Editing a nanobody against a YCII-related protein from Spirosoma

A phenylalanine on the side of a helix is the landmark of this site on the target, a YCII-related domain-containing protein from Spirosoma. The binder is a 112-residue nanobody. All structures here are models, and every statement about binding is a prediction drawn from them, with nothing measured.

Target (possibly one domain of the protein): MQYIIHAYDHTDPDALDRRMAARPAHFTYVSQLKEKGQFLLGGALLDPAGKMIGSMLMLNMETEDQLNEYLKNDPYIVQGVWDTIDVKPFRQANV

Starting nanobody: EVQLVESGGGLVQAGGSLRLSCVASGIDLDGDEMAWYRQPPGNERDWVATIELGDPIIADSVKGRFTVSRDNAKNTLYLQMNSLEPEDTATYYCWDFEPLIWGQGTLVTVSS

Co-folded model of the target and the binder:
């Protein structure tokens, strides 16, 4: 099952520092998921001035347990980068 | 082989300046996201500064004292550190986004 994640960072003055501190670990973790076929696409959500304010990810999880493991271990979750996390089942258009 | 090699660390008196260099080999740095991180003795690695296509982003703790720049012709990232304080003592690491790679670090010691 594919899932799409929209996550938004906290809005306090230190929010960007927390993202940047966690960013190398997040990319290492996501690269491991990519090797397992569990990460398809992702990137930073930007405000109109180009500042990073959140993330979008498209995941491919065979089981709900794999999704739950992701939600426990992403460095952006563990290190408190993301405030809100929206997860939806997703079907990519064939175009 | 892709490598990042930091240099320019050393012992400096408080109030002094140092310029760190990170030379990349096996990759073209033009347009890539690069950053400086530092690890104080016995502590976790902290973010210092990031450069990409736009203006550099500097951590609030060093804003006004540190600047980051890149020389694409020399494939080198720089960190200019001014008005150094004992709290700036750390191993400084260069990091590259693509490929995901760290340098081995250069030690900066600031004495009072």
């Amino acid at each position: 099952m594919q899932y799409i994640i929209h996550a938004y960072d906290h809005t306090d003055p230190d929010a960007l520092d927390r993202r940047m501190a966690a960013r190398p670990a997040h990319f290492t973790y996501v690269s491991q998921l990519k090797e397992k076929g569990q990460f398809l696409l992702g990137g930073a959500l930007l405000d109109p001035a180009g500042k990073m304010i959140g993330s979008m990810l498209m995941l491919n999880m065979e089981t709900e347990d794999q999704l739950n493991e992701y939600l426990k271990n992403d460095p952006y979750i563990v290190q408190g980068v993301w405030d809100t996390i929206d997860v939806k089942p997703f079907r990519q258009a064939n175009v | 082989e892709v490598q990042l090699v930091e240099s320019g660390g050393g012992l400096v008196q408080a109030g002094g300046s140092l310029r760190l260099s990170c030379v990349a080999s096996g990759i073209d740095l033009d347009g890539d996201e690069m950053a400086w991180y530092r690890q104080p003795p016995g502590n976790e690695r902290d973010w210092v500064a990031t450069i990409e296509l736009g203006d550099p982003i500097i951590a609030d703790s060093v804003k006004g004292r540190f600047t980051v720049s890149r020389d694409n012709a020399k494939n080198t990232l720089y960190l200019q550190m001014n008005s150094l304080e004992p709290e700036d003592t750390a191993t400084y690491y260069c990091w590259d986004f693509e490929p995901l790679i760290w340098g081995q670090g250069t030690l900066v010691t600031v004495s009072s």

Numbering is sequential along each chain, with no antibody scheme. L16, D17, M20, R23, P24, F27, T28, S31 and M52 always mean target residues, and every edit is in the binder.

At the start, the binder's CDR3 residues W95, F97 and L100 gather around that phenylalanine, F27. W95 also meets P24, as do framework residues Y37 and W102. Y37 hydrogen-bonds to the backbone of M20, a residue that W47 and T50 both touch. W47 also lies against D17, which has the like-charged binder D60 nearby, and E33 forms a salt bridge with R23. Each round edits the best design so far, called the reference, and is compared with it.

1. E33→F + F97→Y + L100→N. Predicted affinity decreases sharply. In CDR1, F33 only grazes R23 where E33 made a salt bridge, although binder E52 now pairs with the arginine. In CDR3, Y97 keeps the contact with F27, while N100 trades it for a hydrogen bond to T28. The new polar contacts apparently fail to cover the losses, but the edits cannot be judged separately.

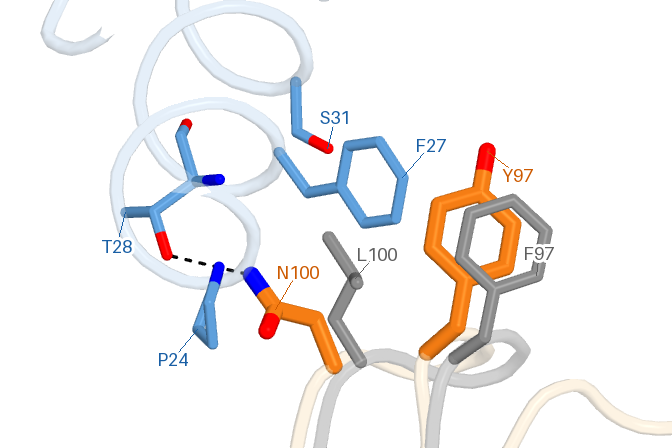
L100→N and F97→Y near target P24, F27, T28 and S31, with old side chains in gray, new ones in orange and target residues in blue. The close-ups each come from a single predicted structure, whose polar contacts are dashed; some don't hold up in repeat predictions, and the text doesn't count them.

2. L100→P. Predicted affinity is about the same, so the starting design remains the reference. Proline keeps leucine's contact with F27 and adds T28 and S31. F97 reaches R23, but W47 loses D17 and W95 loses F27. This looks like an even exchange, with one nonpolar side chain standing in for another.

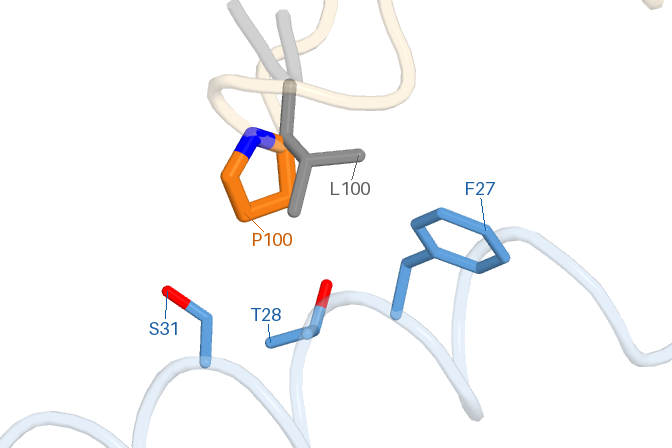
L100→P beside target F27, T28 and S31.

3. E33→L. This decreases predicted affinity. Leucine gives up the salt bridge to R23 and settles against F27. L100 also gains T28, and D60 is no longer close to D17. Both sound helpful, which suggests that the lost charge pair is worth more than the extra nonpolar contact and the relief of repulsion together.

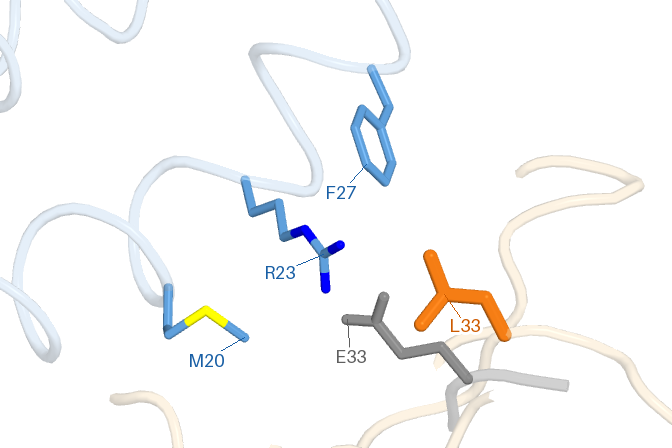
E33→L with target M20, R23 and F27.

4. I57→E + E98→N + L100→P. There is no appreciable change in predicted affinity, and nothing is kept. In CDR2, I57 only brushes L16 and E57 makes no lasting contact, while CDR3 position 98 stays off the target either way. P100 meets F27 and T28. Y37 gains contact with M20 and D60 moves clear of D17, but W47 and W95 lose the same contacts as in round 2.

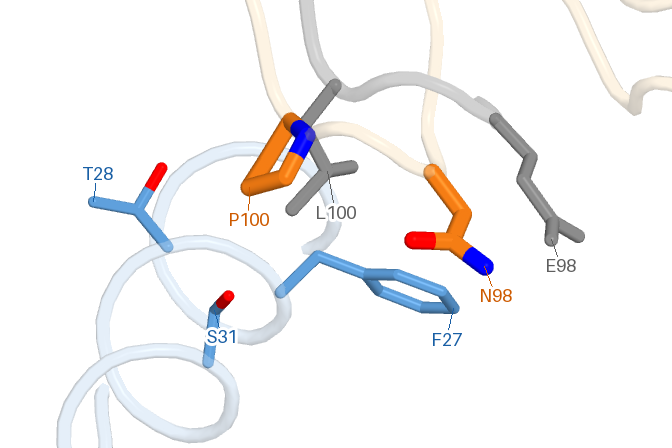
L100→P and E98→N with target F27, T28 and S31.

5. T50→K. Predicted affinity decreases steeply. The small CDR2 threonine rests against M20, but the lysine variant yields no reliable binding pose, so there are no new contacts to read. A long, positively charged side chain is plausibly a poor fit against a methionine, particularly with R23 close by.

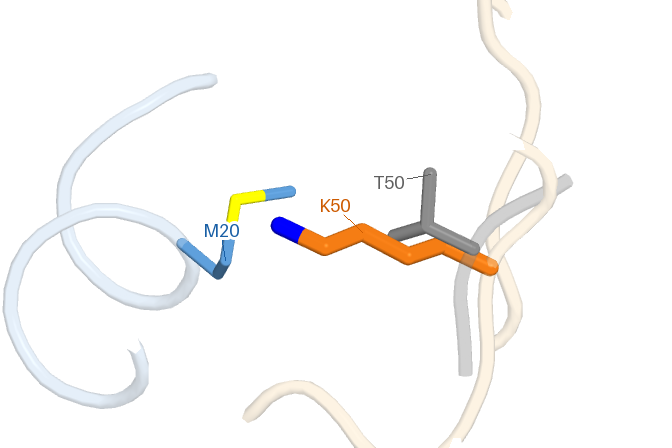
T50→K near target M20, with the variant laid onto the earlier design's pose.

6. T50→F + I57→M + F97→W. The combination decreases predicted affinity. F50 still meets M20, M57 makes fuller contact with L16 than isoleucine did, and W97 stays on F27. E33 also gains F27, and L100 gains T28. The contacts do not explain the decline, though the larger rings may be awkward to accommodate.

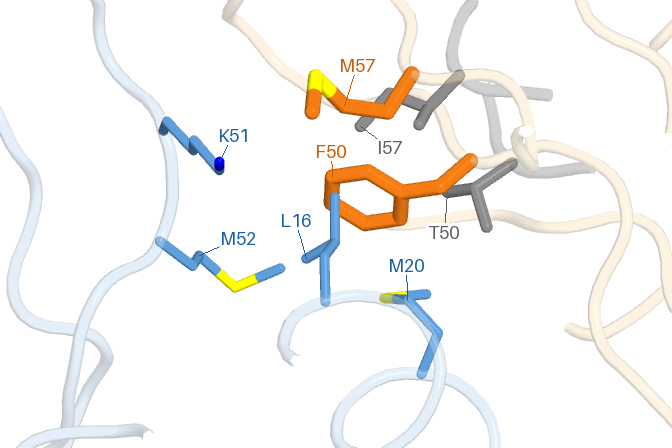
T50→F and I57→M with target L16, M20, K51 and M52.

7. L100→M. Predicted affinity increases, and this variant becomes the reference. Methionine holds on to F27 and extends to S31. F97 now also lies against R23 and P24, while W95 loses F27. A flexible nonpolar chain may follow the helix surface better than leucine does. Reaching S31 is unlikely to be the whole reason, since proline also did that in round 2.

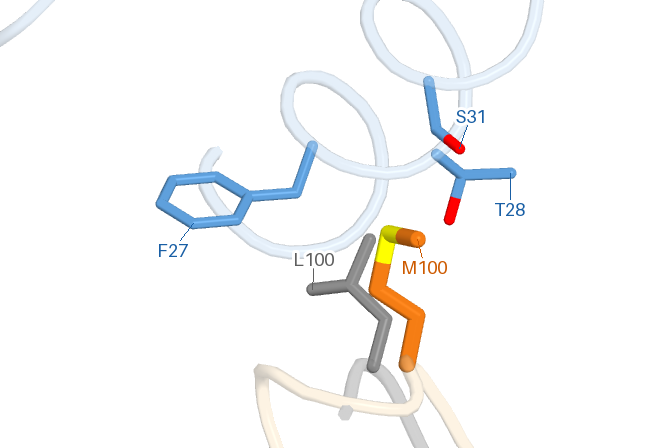
L100→M beside target F27, T28 and S31.

8. E33→Y. A large decrease in predicted affinity follows. The model cannot place this variant on the target with any certainty. Tyrosine has a polar hydroxyl but lacks the negative charge that E33 offers R23, so the likely cause is again the missing salt bridge, perhaps made worse by the bulk of a ring.

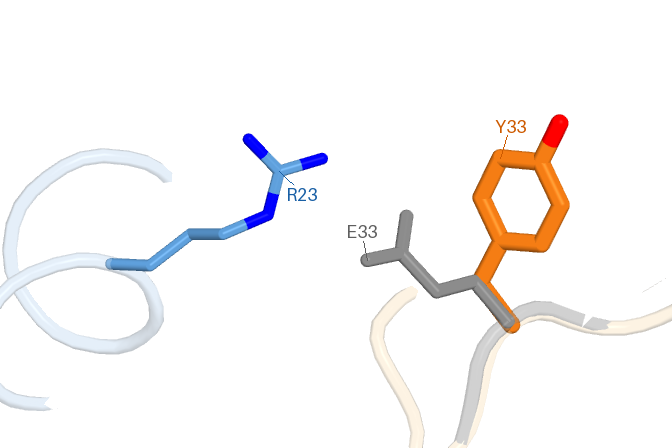
E33→Y near target R23, with the variant superimposed on the earlier design's pose.

9. D55→G + F97→V. Predicted affinity increases, and both edits join M100 in the reference. CDR2 position 55 has no stable contact before or after. Valine keeps only F27, where phenylalanine also touched R23 and P24, but its neighbours gain: W95 returns to F27, E33 lies against R23 as well as pairing with its charge, and binder E52 meets target M52. The smaller side chain may let them settle closer, although glycine could also contribute by changing the loop.

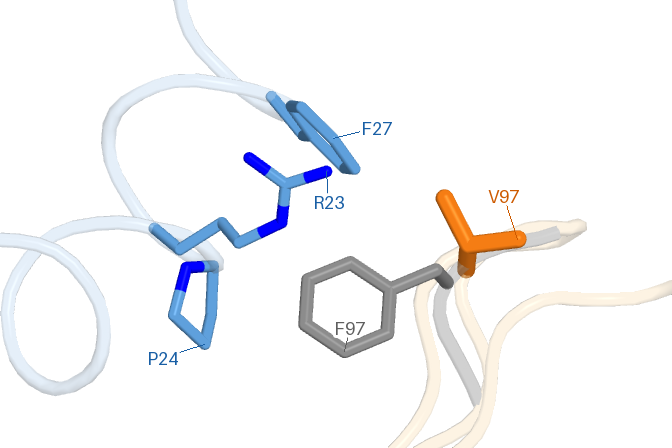
F97→V with target R23, P24 and F27.

10. E33→W. Predicted affinity decreases by a wide margin. Tryptophan lies against both R23 and F27, but the salt bridge is gone and binder E52 loses target M52. Aromatic rings can interact well with arginine, yet here that seems to be no substitute for a carboxylate.

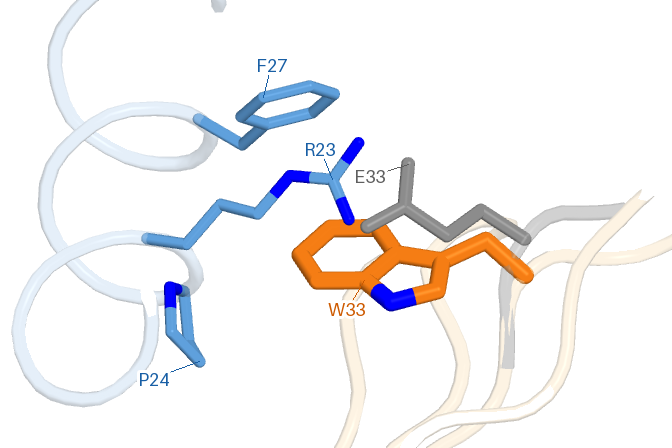
E33→W with target R23, P24 and F27.

11. A59→L. Predicted affinity holds roughly level, and the edit is not carried forward. This CDR2 alanine is only just within reach of D17, and leucine closes the gap. There is evidently room, but a hydrocarbon side chain has little to offer a charged aspartate, which may be why the contact brings no gain.

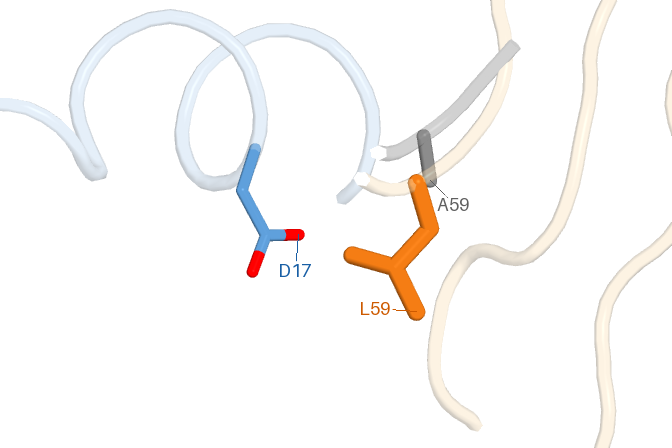
A59→L beside target D17.

12. L29→I + V97→F + M100→P. The variant roughly ties the reference in predicted affinity and is set aside. CDR1 position 29 stays away from the target. F97 regains R23 and P24 alongside F27, while P100 keeps only T28 of methionine's partners. The E33 and E52 contacts gained in round 9 disappear. The ring's broader coverage may offset these losses, so valine is not clearly superior in every setting.

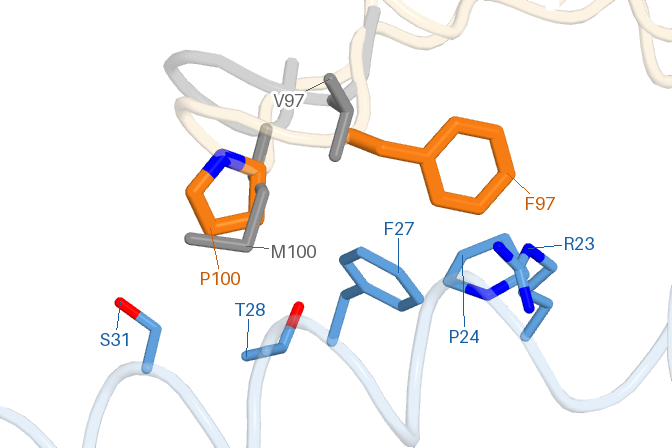
M100→P and V97→F with target R23, P24, F27, T28 and S31.

13. I57→T + V97→W + M100→T. Here predicted affinity decreases. Position 57 remains marginal near L16, and W97 touches F27 as valine did. T100 only skims the helix where methionine sat against F27, T28 and S31, and binder E52 loses target M52. The shorter, more polar residue at 100 is a reasonable suspect, though it is not tested alone.

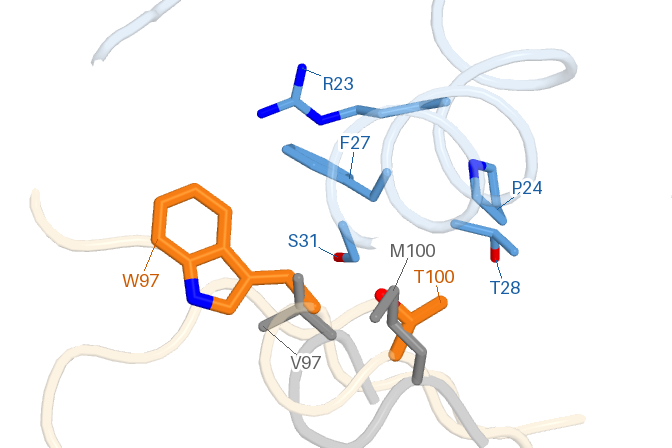
M100→T and V97→W with target R23, P24, F27, T28 and S31.

14. L53→T + A59→S + M100→I. Predicted affinity increases, and all three edits enter the reference. CDR2 position 53 is out of contact in both forms. S59 hydrogen-bonds to D17, giving the aspartate a polar partner that neither alanine nor leucine could supply. I100 keeps F27 but lets go of T28 and S31, and binder E52 loses its firm contact with target M52. The hydrogen bond is an attractive explanation, but the credit belongs to the set.

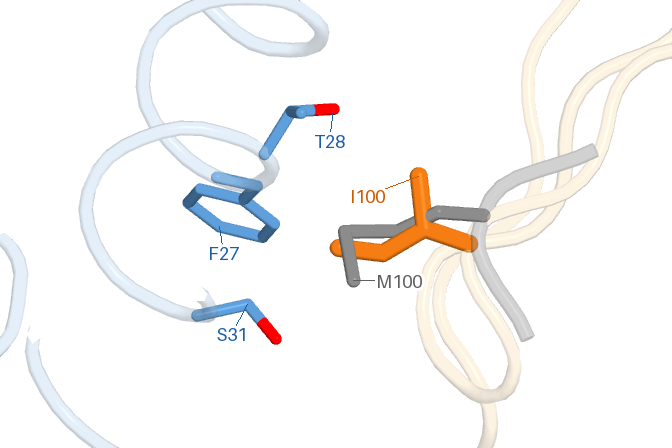
M100→I beside target F27, T28 and S31.

15. I57→M + S59→Y + W95→K. The result is a severe decrease in predicted affinity. No dependable pose emerges, so any explanation rests on what is removed. S59 supplied the hydrogen bond to D17, and W95 covered both P24 and F27, whereas I57 hardly reached L16. Putting a charge in place of a central aromatic ring is the likeliest problem, though the other edits may contribute.

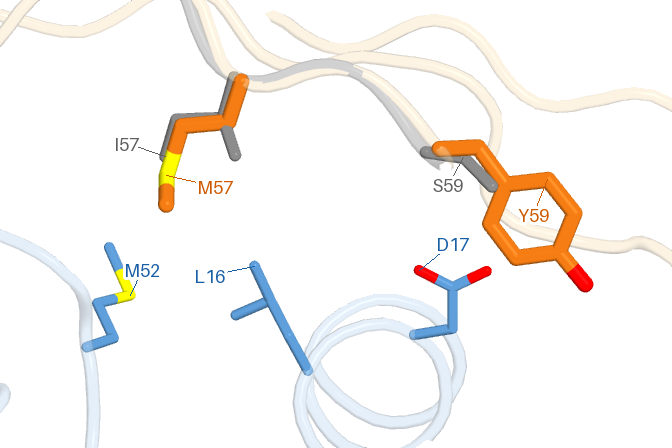
S59→Y and I57→M near target L16, D17 and M52, with the variant laid onto the earlier design's pose.

16. E52→R + I57→L + V97→G. Together these decrease predicted affinity. In CDR2, binder R52 makes fuller contact with target M52, and L57 reaches M20. G97, with no side chain, is left with just a glancing touch on F27. Uncovering that ring may cost more than the CDR2 contacts return, and the charge reversal at 52 could also matter.

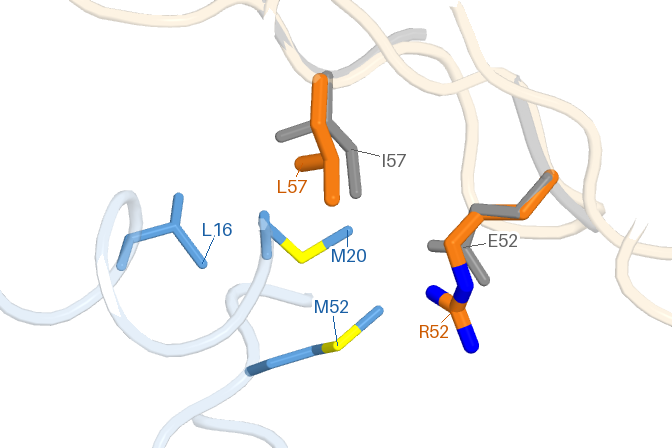
E52→R and I57→L with target L16, M20 and M52.

17. T50→M. Predicted affinity decreases. Methionine keeps M20 and adds target M52, but S59 loses its hydrogen bond to D17. The longer side chain may shift the neighbouring part of the interface. Lysine and phenylalanine are also larger than threonine, so a preference for a small residue fits the earlier rounds.

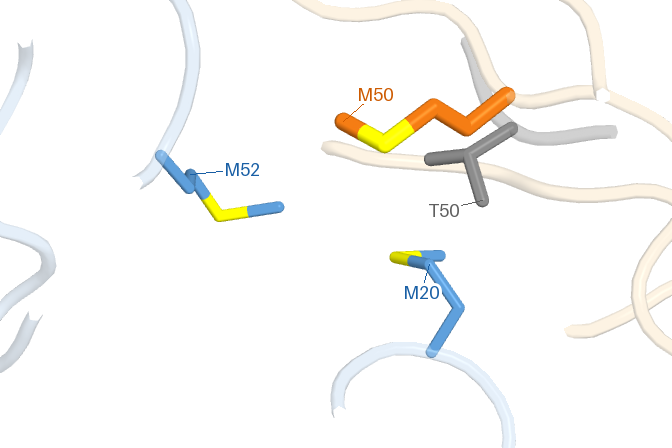
T50→M with target M20 and M52.

18. I100→S. The edit decreases predicted affinity. Isoleucine sits against F27, whereas serine leaves it and makes only faint contact with P24 and T28. This single edit supports the suspicion from rounds 1 and 13 that a small polar residue at 100 cannot replace nonpolar contact with the helix.

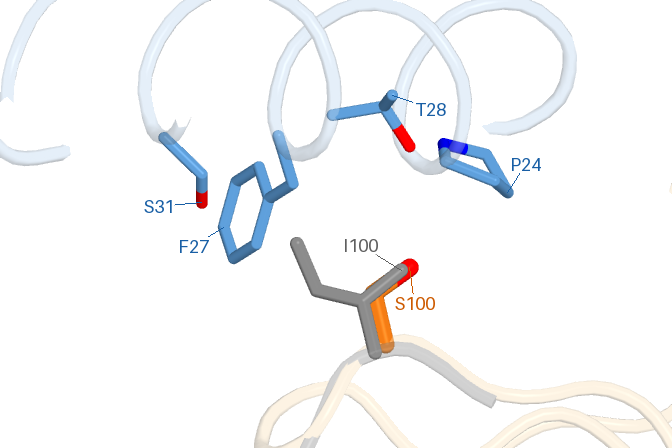
I100→S with target P24, F27, T28 and S31.

19. T50→E + W95→L. Predicted affinity decreases greatly. E50 keeps M20 and forms its own salt bridge with R23, while E33 loses its close side-chain fit against that arginine. L95 retains P24 but not F27, and I100 gains P24. A second acid may simply compete with E33, and leucine covers less surface than tryptophan. Either edit, or both, could be responsible.

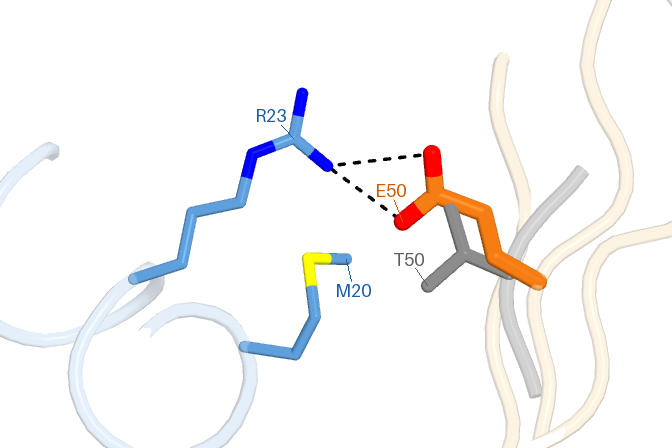
T50→E with target M20 and R23.

The best design overall is the round 14 reference, carrying L53→T + D55→G + A59→S + F97→V + L100→I relative to the start. Its predicted affinity is far higher than the starting design's, and its interface is modelled with confidence.

Final nanobody: EVQLVESGGGLVQAGGSLRLSCVASGIDLDGDEMAWYRQPPGNERDWVATIETGGPIISDSVKGRFTVSRDNAKNTLYLQMNSLEPEDTATYYCWDVEPIIWGQGTLVTVSS

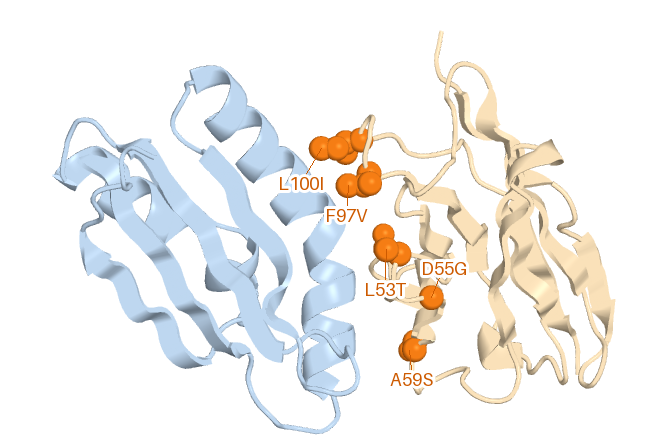
The whole final complex, with the target in pale blue, the binder in pale orange and the side chains that differ from the start as orange spheres.

For this target, the predictions favor nonpolar cover over P24 and F27. Binder W95 spans both, and the two variants that replace it fare much worse, though each carries other edits. Position 97 does well with valine or phenylalanine. Position 100 suits methionine or isoleucine and tolerates leucine or proline. Framework Y37, W47 and W102 complete the surface over D17, M20 and P24, but they are never edited, so their importance is inferred from contacts alone.

Beside that patch, the predictions favor glutamate at binder position 33 to pair with R23, and a small threonine at 50 against M20. Serine at 59 suits D17, although its benefit is not isolated.

The things to avoid are nonpolar or aromatic replacements for E33, larger or charged residues at 50, small polar residues at 100, and probably glycine or tryptophan at 97. Extra contacts alone are a poor guide here, since several variants add them and still lose predicted affinity.